# Tuning a nanobody against a DUF4303 protein

The surface this nanobody covers on its target, a DUF4303 domain-containing protein, spans helices, strands and loops, including the end of the chain. It mixes aromatic rings with acidic and other polar side chains.

Target sequence: MFKDIQKLFDDYNLFARQIANVRLSNLSFLVYEFRDNYEMQVDIIFAEKSQFDNIQEAFSAILKKELFDGEEWDIHDEPNPSDEQWLTALENFWINNYYPPKNICIELVNQGEFLCRFQNELAYLNVTEPIVKELLTKLNHIETIQLIKGYTYDYIFGQSDSHYFVFEWGIYD

Starting nanobody: QLQLVESGGGLVQAGGSMRLSCAASRNISELTVGWHRQAPGKQRELVAKIFGDYTYYADSVKGRFTISRDNTKNTVYLQMNSLKVEDTAVYYCAAKPGISLRAYWGQGTQVTVSS

Structure prediction before any mutation:
């Protein structure tokens, strides 16, 4: 998992072409957004592994979905962004926000540590036990990598037996 | 909570200049901060964005507008030069930490450019 994701960050032109080739209309995602009023947000996006040939395709698809769903991102008004437009979006929203010397990193996260954090953050946000239990059914035998580790923001990519997923955490207070 | 307060709007003649300010109630140095605008009857559009030293501008304002940040004051500025009637809009400040997380928005400040 780590090596294949690292390769995307080694060649942003290739990464932009992979994102451009994703067809979101052919894909299904489960999106969960949890908020308190003033302090913390958690977003979780799942995609079933059966939809993808490899982990790079899956990560590119999730990122494309996030960029298209973002209300303040400039490429969501373009129905068919070019490779150059995708490269610009990666530079504007990933490279320039998170690239070294910033908080971007690619490090393994312990499964038990991630699951403990996952449950604690959802409990803080008053997510009901049936919803937490449902989400946990998608998180068997997980492998996770921390891609962004900031003071107020974390971005974690992972896979389970059945799904690829992204966990985003942010605090504004 | 994070609060954003825009100021500096008003009436200006075409060809003139104006500087907008977005004052944050908390440290925003790790956030992406953007200026958006909405003209009557139109969709809100991104005008300019800043994170650290990186800046982005919409094509319609490139070369005329400059976004900047003073982290000691938790404030982001939009310097608007060579203003056109088409720049008339309510200007909003927004700040966010990541890709999919919800942005926080200010209340907006009116900019009116008269011919």
């Amino acid at each position: 998992m780590f090596k294949d994701i690292q390769k995307l960050f080694d060649d942003y032109n290739l990464f932009a072409r992979q994102i451009a080739n994703v067809r979101l209309s052919n894909l299904s995602f489960l999106v969960y957004e949890f908020r308190d009023n003033y302090e913390m947000q958690v977003d979780i996006i799942f995609a079933e592994k059966s939809q993808f040939d490899n982990i790079q395709e899956a990560f590119s698809a999730i990122l494309k979905k996030e960029l298209f769903d973002g209300e303040e991102w400039d490429i969501h008004d373009e129905p068919n962004p070019s490779d150059e437009q995708w490269l610009t979006a990666l530079e504007n929203f990933w490279i320039n926000n998170y690239y070294p010397p910033k908080n971007i990193c690619i490090e393994l996260v312990n499964q038990g540590e991630f699951l403990c954090r996952f449950q604690n953050e959802l409990a803080y946000l008053n997510v009901t036990e049936p919803i937490v239990k449902e989400l946990l059914t998608k998180l068997n035998h997980i492998e996770t990598i921390q891609l962004i580790k900031g003071y107020t923001y974390d971005y974690i990519f992972g896979q389970s037996d059945s799904h690829y997923f992204v966990f985003e955490w942010g605090i504004y207070d | 909570q994070l609060q954003l307060v825009e100021s500096g709007g008003g009436l200006v003649q075409a060809g003139g200049s104006m500087r907008l300010s977005c004052a944050a109630s908390r440290n925003i140095s790790e956030l992406t901060v953007g200026w958006h605008r909405q003209a009557p009857g139109k969709q809100r559009e991104l005008v300019a964005k800043i994170f650290g030293d990186y800046t982005y501008y919409a094509d319609s304002v490139k070369g005329r507008f400059t976004i900047s940040r003073d982290n000691t004051k938790n404030t982001v500025y939009l310097q608007m030069n060579s203003l056109k009637v088409e720049d008339t809009a309510v200007y909003y400040c927004a700040a966010k930490p990541g890709i999919s997380l919800r942005a926080y928005w200010g209340q907006g400040t009116q900019v009116t450019v008269s011919s």

Every structure and outcome here is a computational prediction, and nothing has been measured. Each trial makes one edit to the best design so far, the current lead. Residues are numbered sequentially along each chain, not by an antibody scheme.

## Trial 1: I99Y

Binder Ile99, in CDR3, rests against the target's Glu66, Leu67 and Trp94, and its backbone hydrogen-bonds to Glu168. What I99Y produces is weaker predicted binding.

The variant cannot be placed reliably on the target. Plausibly, a site that suits a compact aliphatic side chain has trouble taking a long ring with a polar tip.

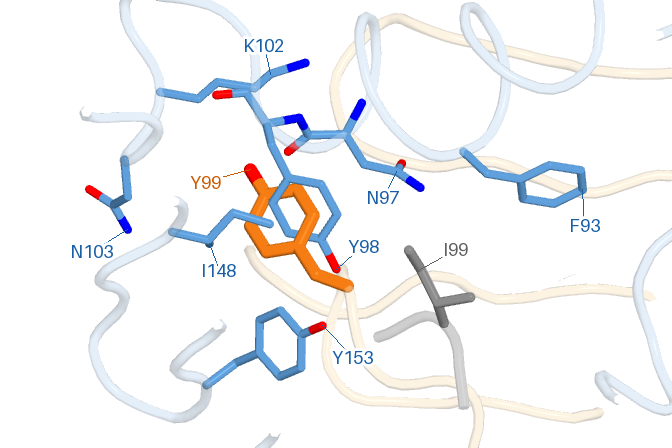
I99Y laid onto the earlier design's pose near target Phe93, Tyr98 and Tyr153, with the old side chain gray, the new one orange and target residues blue. Dashes in these pictures mark polar contacts in a single prediction; the description keeps to bonds found in a majority of the models.

## Trial 2: K49E

Binder Lys49, in CDR2, lies against target Phe93. The predicted outcome of K49E is a loss of binding.

No dependable pose emerges. Glutamate shortens the side chain and reverses its charge, which may be unwelcome on such an acidic surface.

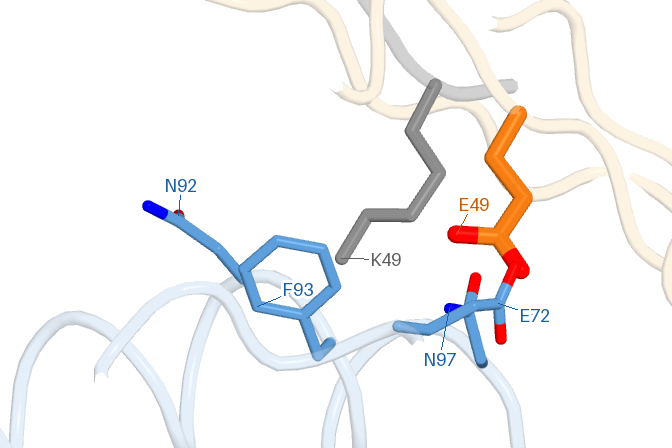
K49E with target Glu72, Asn92, Phe93 and Asn97.

## Trial 3: Y54S

Binder Tyr54, also in CDR2, leans on target Asn96. With Y54S, the nanobody is predicted to rank above the current lead, and the edit is carried forward.

Serine still touches Asn96 and adds hydrogen bonds to its backbone and to target Lys102. Binder Lys49 gains hydrogen bonds to target Asn97 and the backbone of Asn92. The smaller residue may let the loop settle closer to the helix.

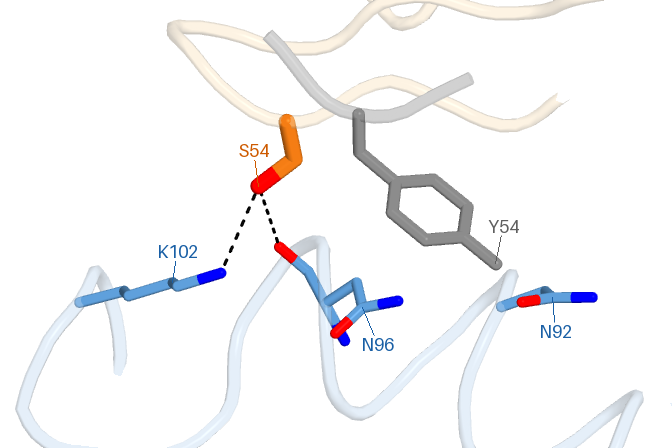
Y54S with target Asn92, Asn96 and Lys102.

## Trial 4: L101F

Binder Leu101, in CDR3, sits on the target's strands among Gln41, Asp43, Tyr153 and Glu168. Set against the current lead, L101F underperforms in predicted binding.

Its placement is too uncertain to read contacts from. Both residues are hydrophobic, so the likely problem is the size or shape of the ring.

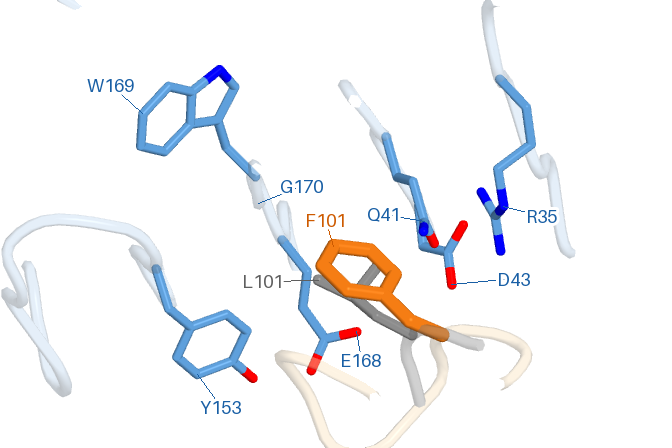
L101F with target Gln41, Asp43, Tyr153 and Glu168.

## Trial 5: E30K

Binder Glu30, in CDR1, hydrogen-bonds to the target's backbone at Tyr151 and Thr152, and to the Thr152 side chain. E30K produces weaker modelled binding.

Lysine only grazes Thr152, and CDR2 loses hydrogen bonds too. A carboxylate can accept hydrogen bonds from backbone amides and a hydroxyl, while lysine cannot. That local match appears to matter more than the target's overall acidity.

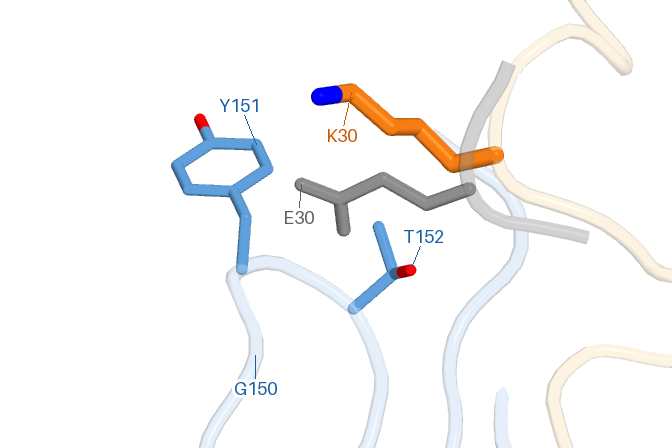
E30K with target Gly150, Tyr151 and Thr152.

## Trial 6: A103G

Binder Ala103, in CDR3, touches target Glu72. The computed outcome of A103G is a gain in binding, so it joins Y54S in the current lead.

The glycine backbone hydrogen-bonds to Glu72, and binder Trp105 now contacts the same residue. Binder Tyr104 gains a hydrogen bond to target Gln41, although some contact with target Tyr172 is lost. Removing the methyl group may give the loop room or freedom to adjust.

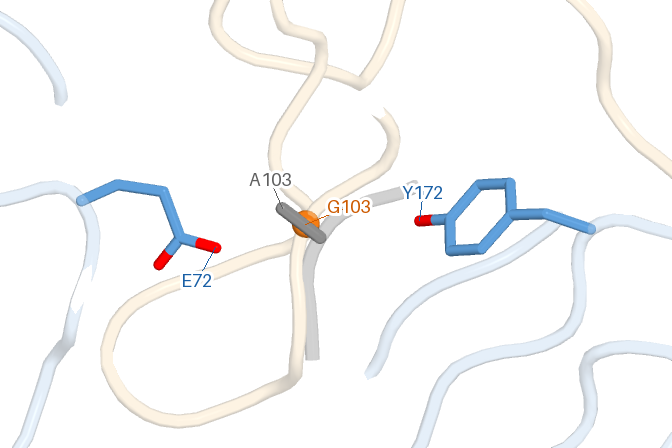
A103G with target Glu72 and Tyr172.

## Trial 7: S54Y

Binder Ser54 touches target Asn96 and hydrogen-bonds to its backbone. With S54Y, which restores the starting residue, the nanobody is expected to bind less well than the current lead.

Tyrosine hydrogen-bonds to target Asn92 and Asn96, but the bond to the Asn96 backbone goes, as does the one between binder Gly103 and target Glu72. Serine is now preferred in two backgrounds, perhaps because loop fit outweighs the ring's own contacts.

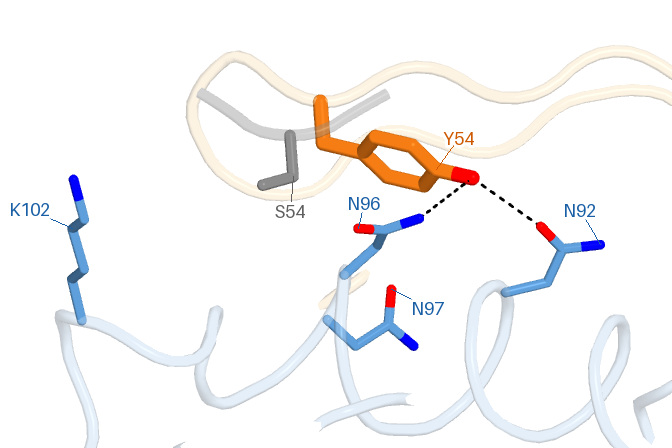
S54Y with target Asn92, Asn96 and Asn97.

## Trial 8: F51V

Binder Phe51, in CDR2, lies against target Asn97 and Tyr98. F51V falls short of the current lead in predicted binding.

Valine keeps Asn97 but no longer reaches Tyr98, and binder Ser54 loses its bond to the target backbone. The side chain is probably too short to cover this patch.

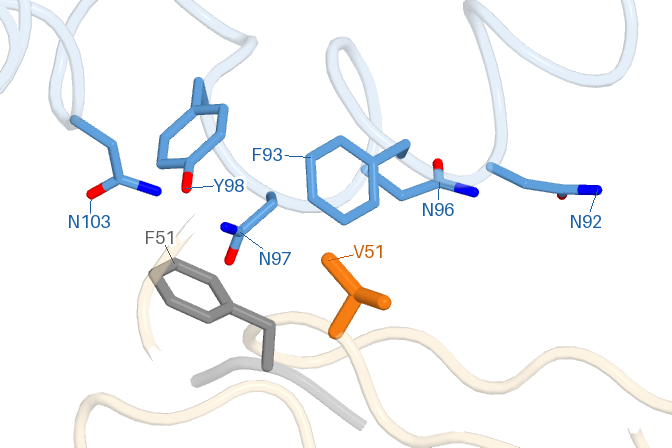
F51V with target Asn96, Asn97 and Tyr98.

## Trial 9: Y104N

Binder Tyr104, at the end of CDR3, rests on target Tyr172 and hydrogen-bonds to Gln41. What Y104N produces is far weaker predicted binding.

The variant has no convincing bound arrangement. Asparagine can form hydrogen bonds, but it presumably lacks the reach and broad aromatic face to serve both partners.

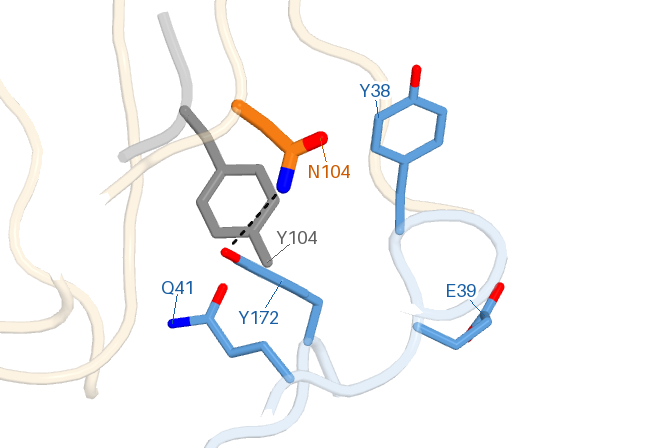
Y104N with target Tyr38, Gln41 and Tyr172.

## Trial 10: F51M

This edit replaces binder Phe51, still against target Asn97 and Tyr98, with a flexible hydrophobic chain. The modelled outcome of F51M is a loss of binding.

Methionine touches target Phe93 and Asn97 but, like valine, misses Tyr98. Binder Thr32 and Lys49 also lose their hydrogen bonds to Asn97. The two edits suggest that the flat ring matters beyond its hydrophobicity.

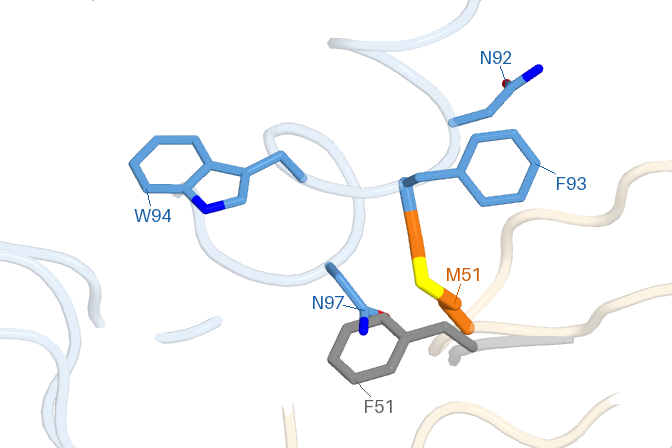
F51M, with the old binder laid onto the new pose, beside target Phe93, Trp94 and Asn97.

## Trial 11: R102Q

Binder Arg102, in CDR3, hydrogen-bonds to target Gln41 through its backbone. With R102Q, the nanobody ranks below the current lead in predicted binding.

Glutamine keeps that bond and adds a backbone bond to target Tyr172. Elsewhere, binder Lys49 and Gly103 lose their bonds to target Asn97 and Glu72, respectively. These mixed changes do not clearly explain the result.

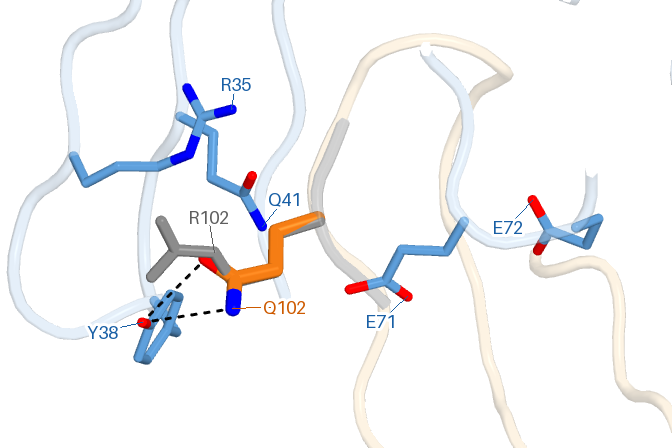
R102Q with target Arg35, Gln41 and Glu72.

## Trial 12: P97L

Binder Pro97, in CDR3, touches target Tyr172. P97L outperforms the current lead in predicted binding and is carried forward with Y54S and A103G.

Leucine spreads across target Tyr153, Gly170, Ile171 and Tyr172, and its backbone hydrogen-bonds to Tyr172. Binder Leu2 and Arg102 regain contact with that tyrosine, while binder Tyr104 loses its bond to target Gln41. Leucine offers more hydrophobic surface and a backbone NH that proline lacks, and either could contribute.

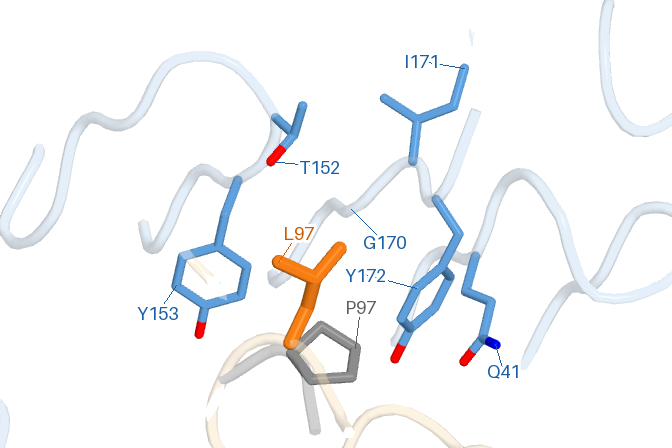
P97L with target Tyr153, Gly170, Ile171 and Tyr172.

## Trial 13: R102E

Binder Arg102 now makes backbone hydrogen bonds to target Gln41 and Tyr172, and sits near another positive charge, target Arg35. The predicted outcome of R102E is no real change in binding, so the current lead stays.

Glutamate keeps the backbone bonds and forms a salt bridge with Arg35. Trading repulsion for attraction looks attractive, but the pairing may barely repay the cost of taking charged groups out of water.

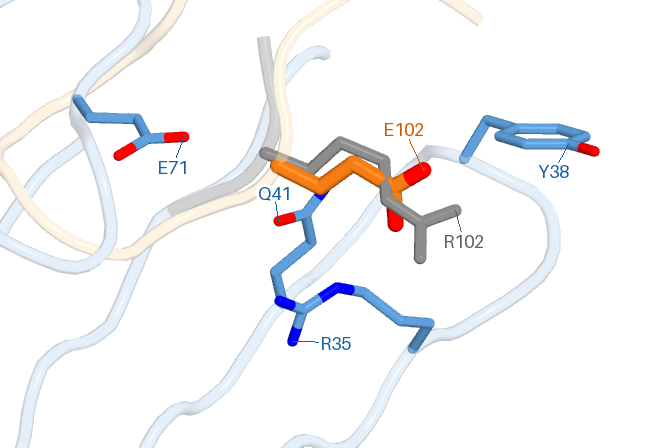
R102E with target Arg35, Tyr38 and Gln41.

## Trial 14: R102Q

This edit returns with Leu97 in the binder, and with Arg102 still near target Arg35 and bonded to Gln41 and Tyr172. With R102Q, the nanobody is predicted to rank alongside the current lead, which is retained.

The backbone bonds persist and the like-charge pairing disappears. In this background, positive, negative and neutral residues fare similarly, suggesting that the backbone does most of the work. The same edit ranks lower in trial 11, so its effect seems to depend on the rest of the loop.

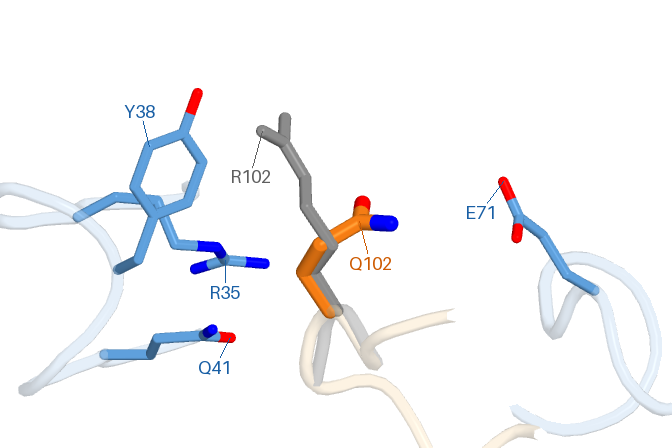
R102Q with target Arg35, Tyr38, Gln41 and Glu71.

## Trial 15: L101I

Binder Leu101, nestled among target Gln41, Asp43, Tyr153 and Glu168, is swapped for its isomer. L101I trails the current lead in computed binding.

Isoleucine picks up target Tyr172 but loses Asp43, and binder Lys96 and Ser100 lose contact with target Glu72 and Glu66, respectively. Since size is unchanged, branching next to the backbone may spoil the fit. As with phenylalanine, shape appears to matter.

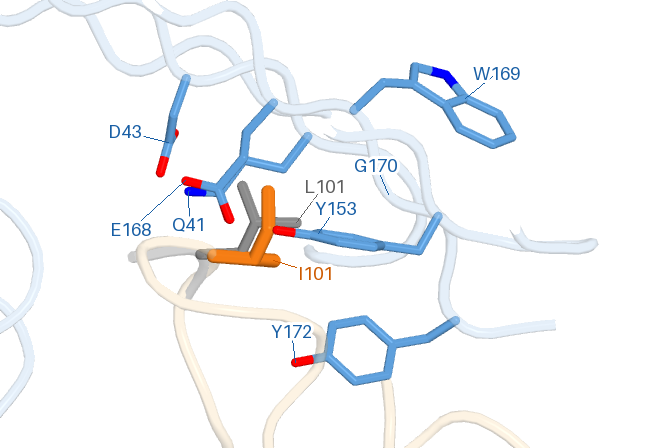
L101I with target Gln41, Asp43, Tyr153, Glu168 and Tyr172.

## Trial 16: Y56S

Binder Tyr56, in CDR2, leans on target Asn92. Y56S leaves predicted binding essentially unaltered and is not carried forward.

Serine hydrogen-bonds to Asn92, while binder Arg26 and Leu46 lose contacts elsewhere. The new polar contact may roughly offset what is given up.

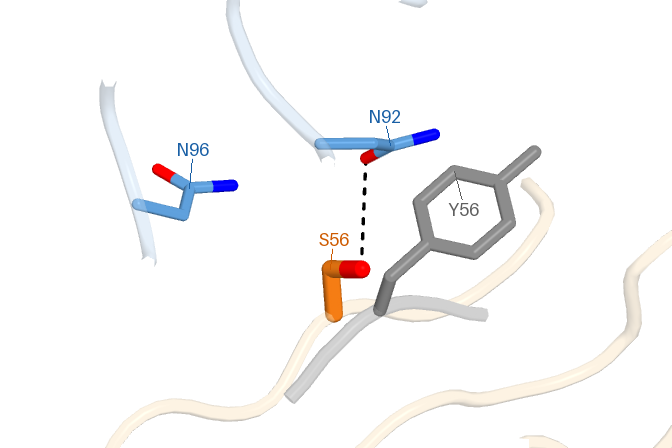
Y56S with target Asn92 and Asn96.

## The best design

The best design in this series carries Y54S, P97L and A103G. It ranks far above the start in predicted binding, and its interface is modelled with confidence.

Its sequence: QLQLVESGGGLVQAGGSMRLSCAASRNISELTVGWHRQAPGKQRELVAKIFGDSTYYADSVKGRFTISRDNTKNTVYLQMNSLKVEDTAVYYCAAKLGISLRGYWGQGTQVTVSS

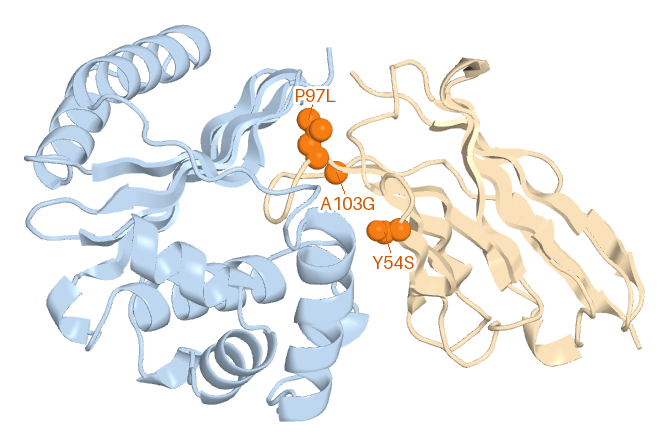
The whole final complex, with the target pale blue, the binder pale orange and the side chains that differ from the start as orange spheres.

## What this target wants from a binder

The predictions favor a CDR3 with closely fitting hydrophobic side chains. Binder Leu97 covers the target around Tyr153 and Tyr172, binder Ile99 meets the helices at Leu67 and Trp94, and binder Leu101 sits on the strands. Binder Tyr104 adds a ring against target Tyr172. Binder Ser100 hydrogen-bonds to target Asp43 and Glu168, though no trial tests it.

Around that core, they favor binder Glu30 as a hydrogen-bond acceptor for the target's Tyr151 and Thr152, binder Lys49 against Phe93, and the ring of binder Phe51 over Asn97 and Tyr98. Small residues are preferred at binder positions 54 and 103, serine and glycine respectively. With Leu97 in place, positions 56 and 102 tolerate the replacements tried.

The changes to avoid, on these predictions, are aromatic rings at binder positions 99 and 101, altered branching at 101, charge reversal at 30 or 49, and loss of the ring at 51 or especially 104. Overall, they favor local shape and well-placed hydrogen bonds over simple charge matching.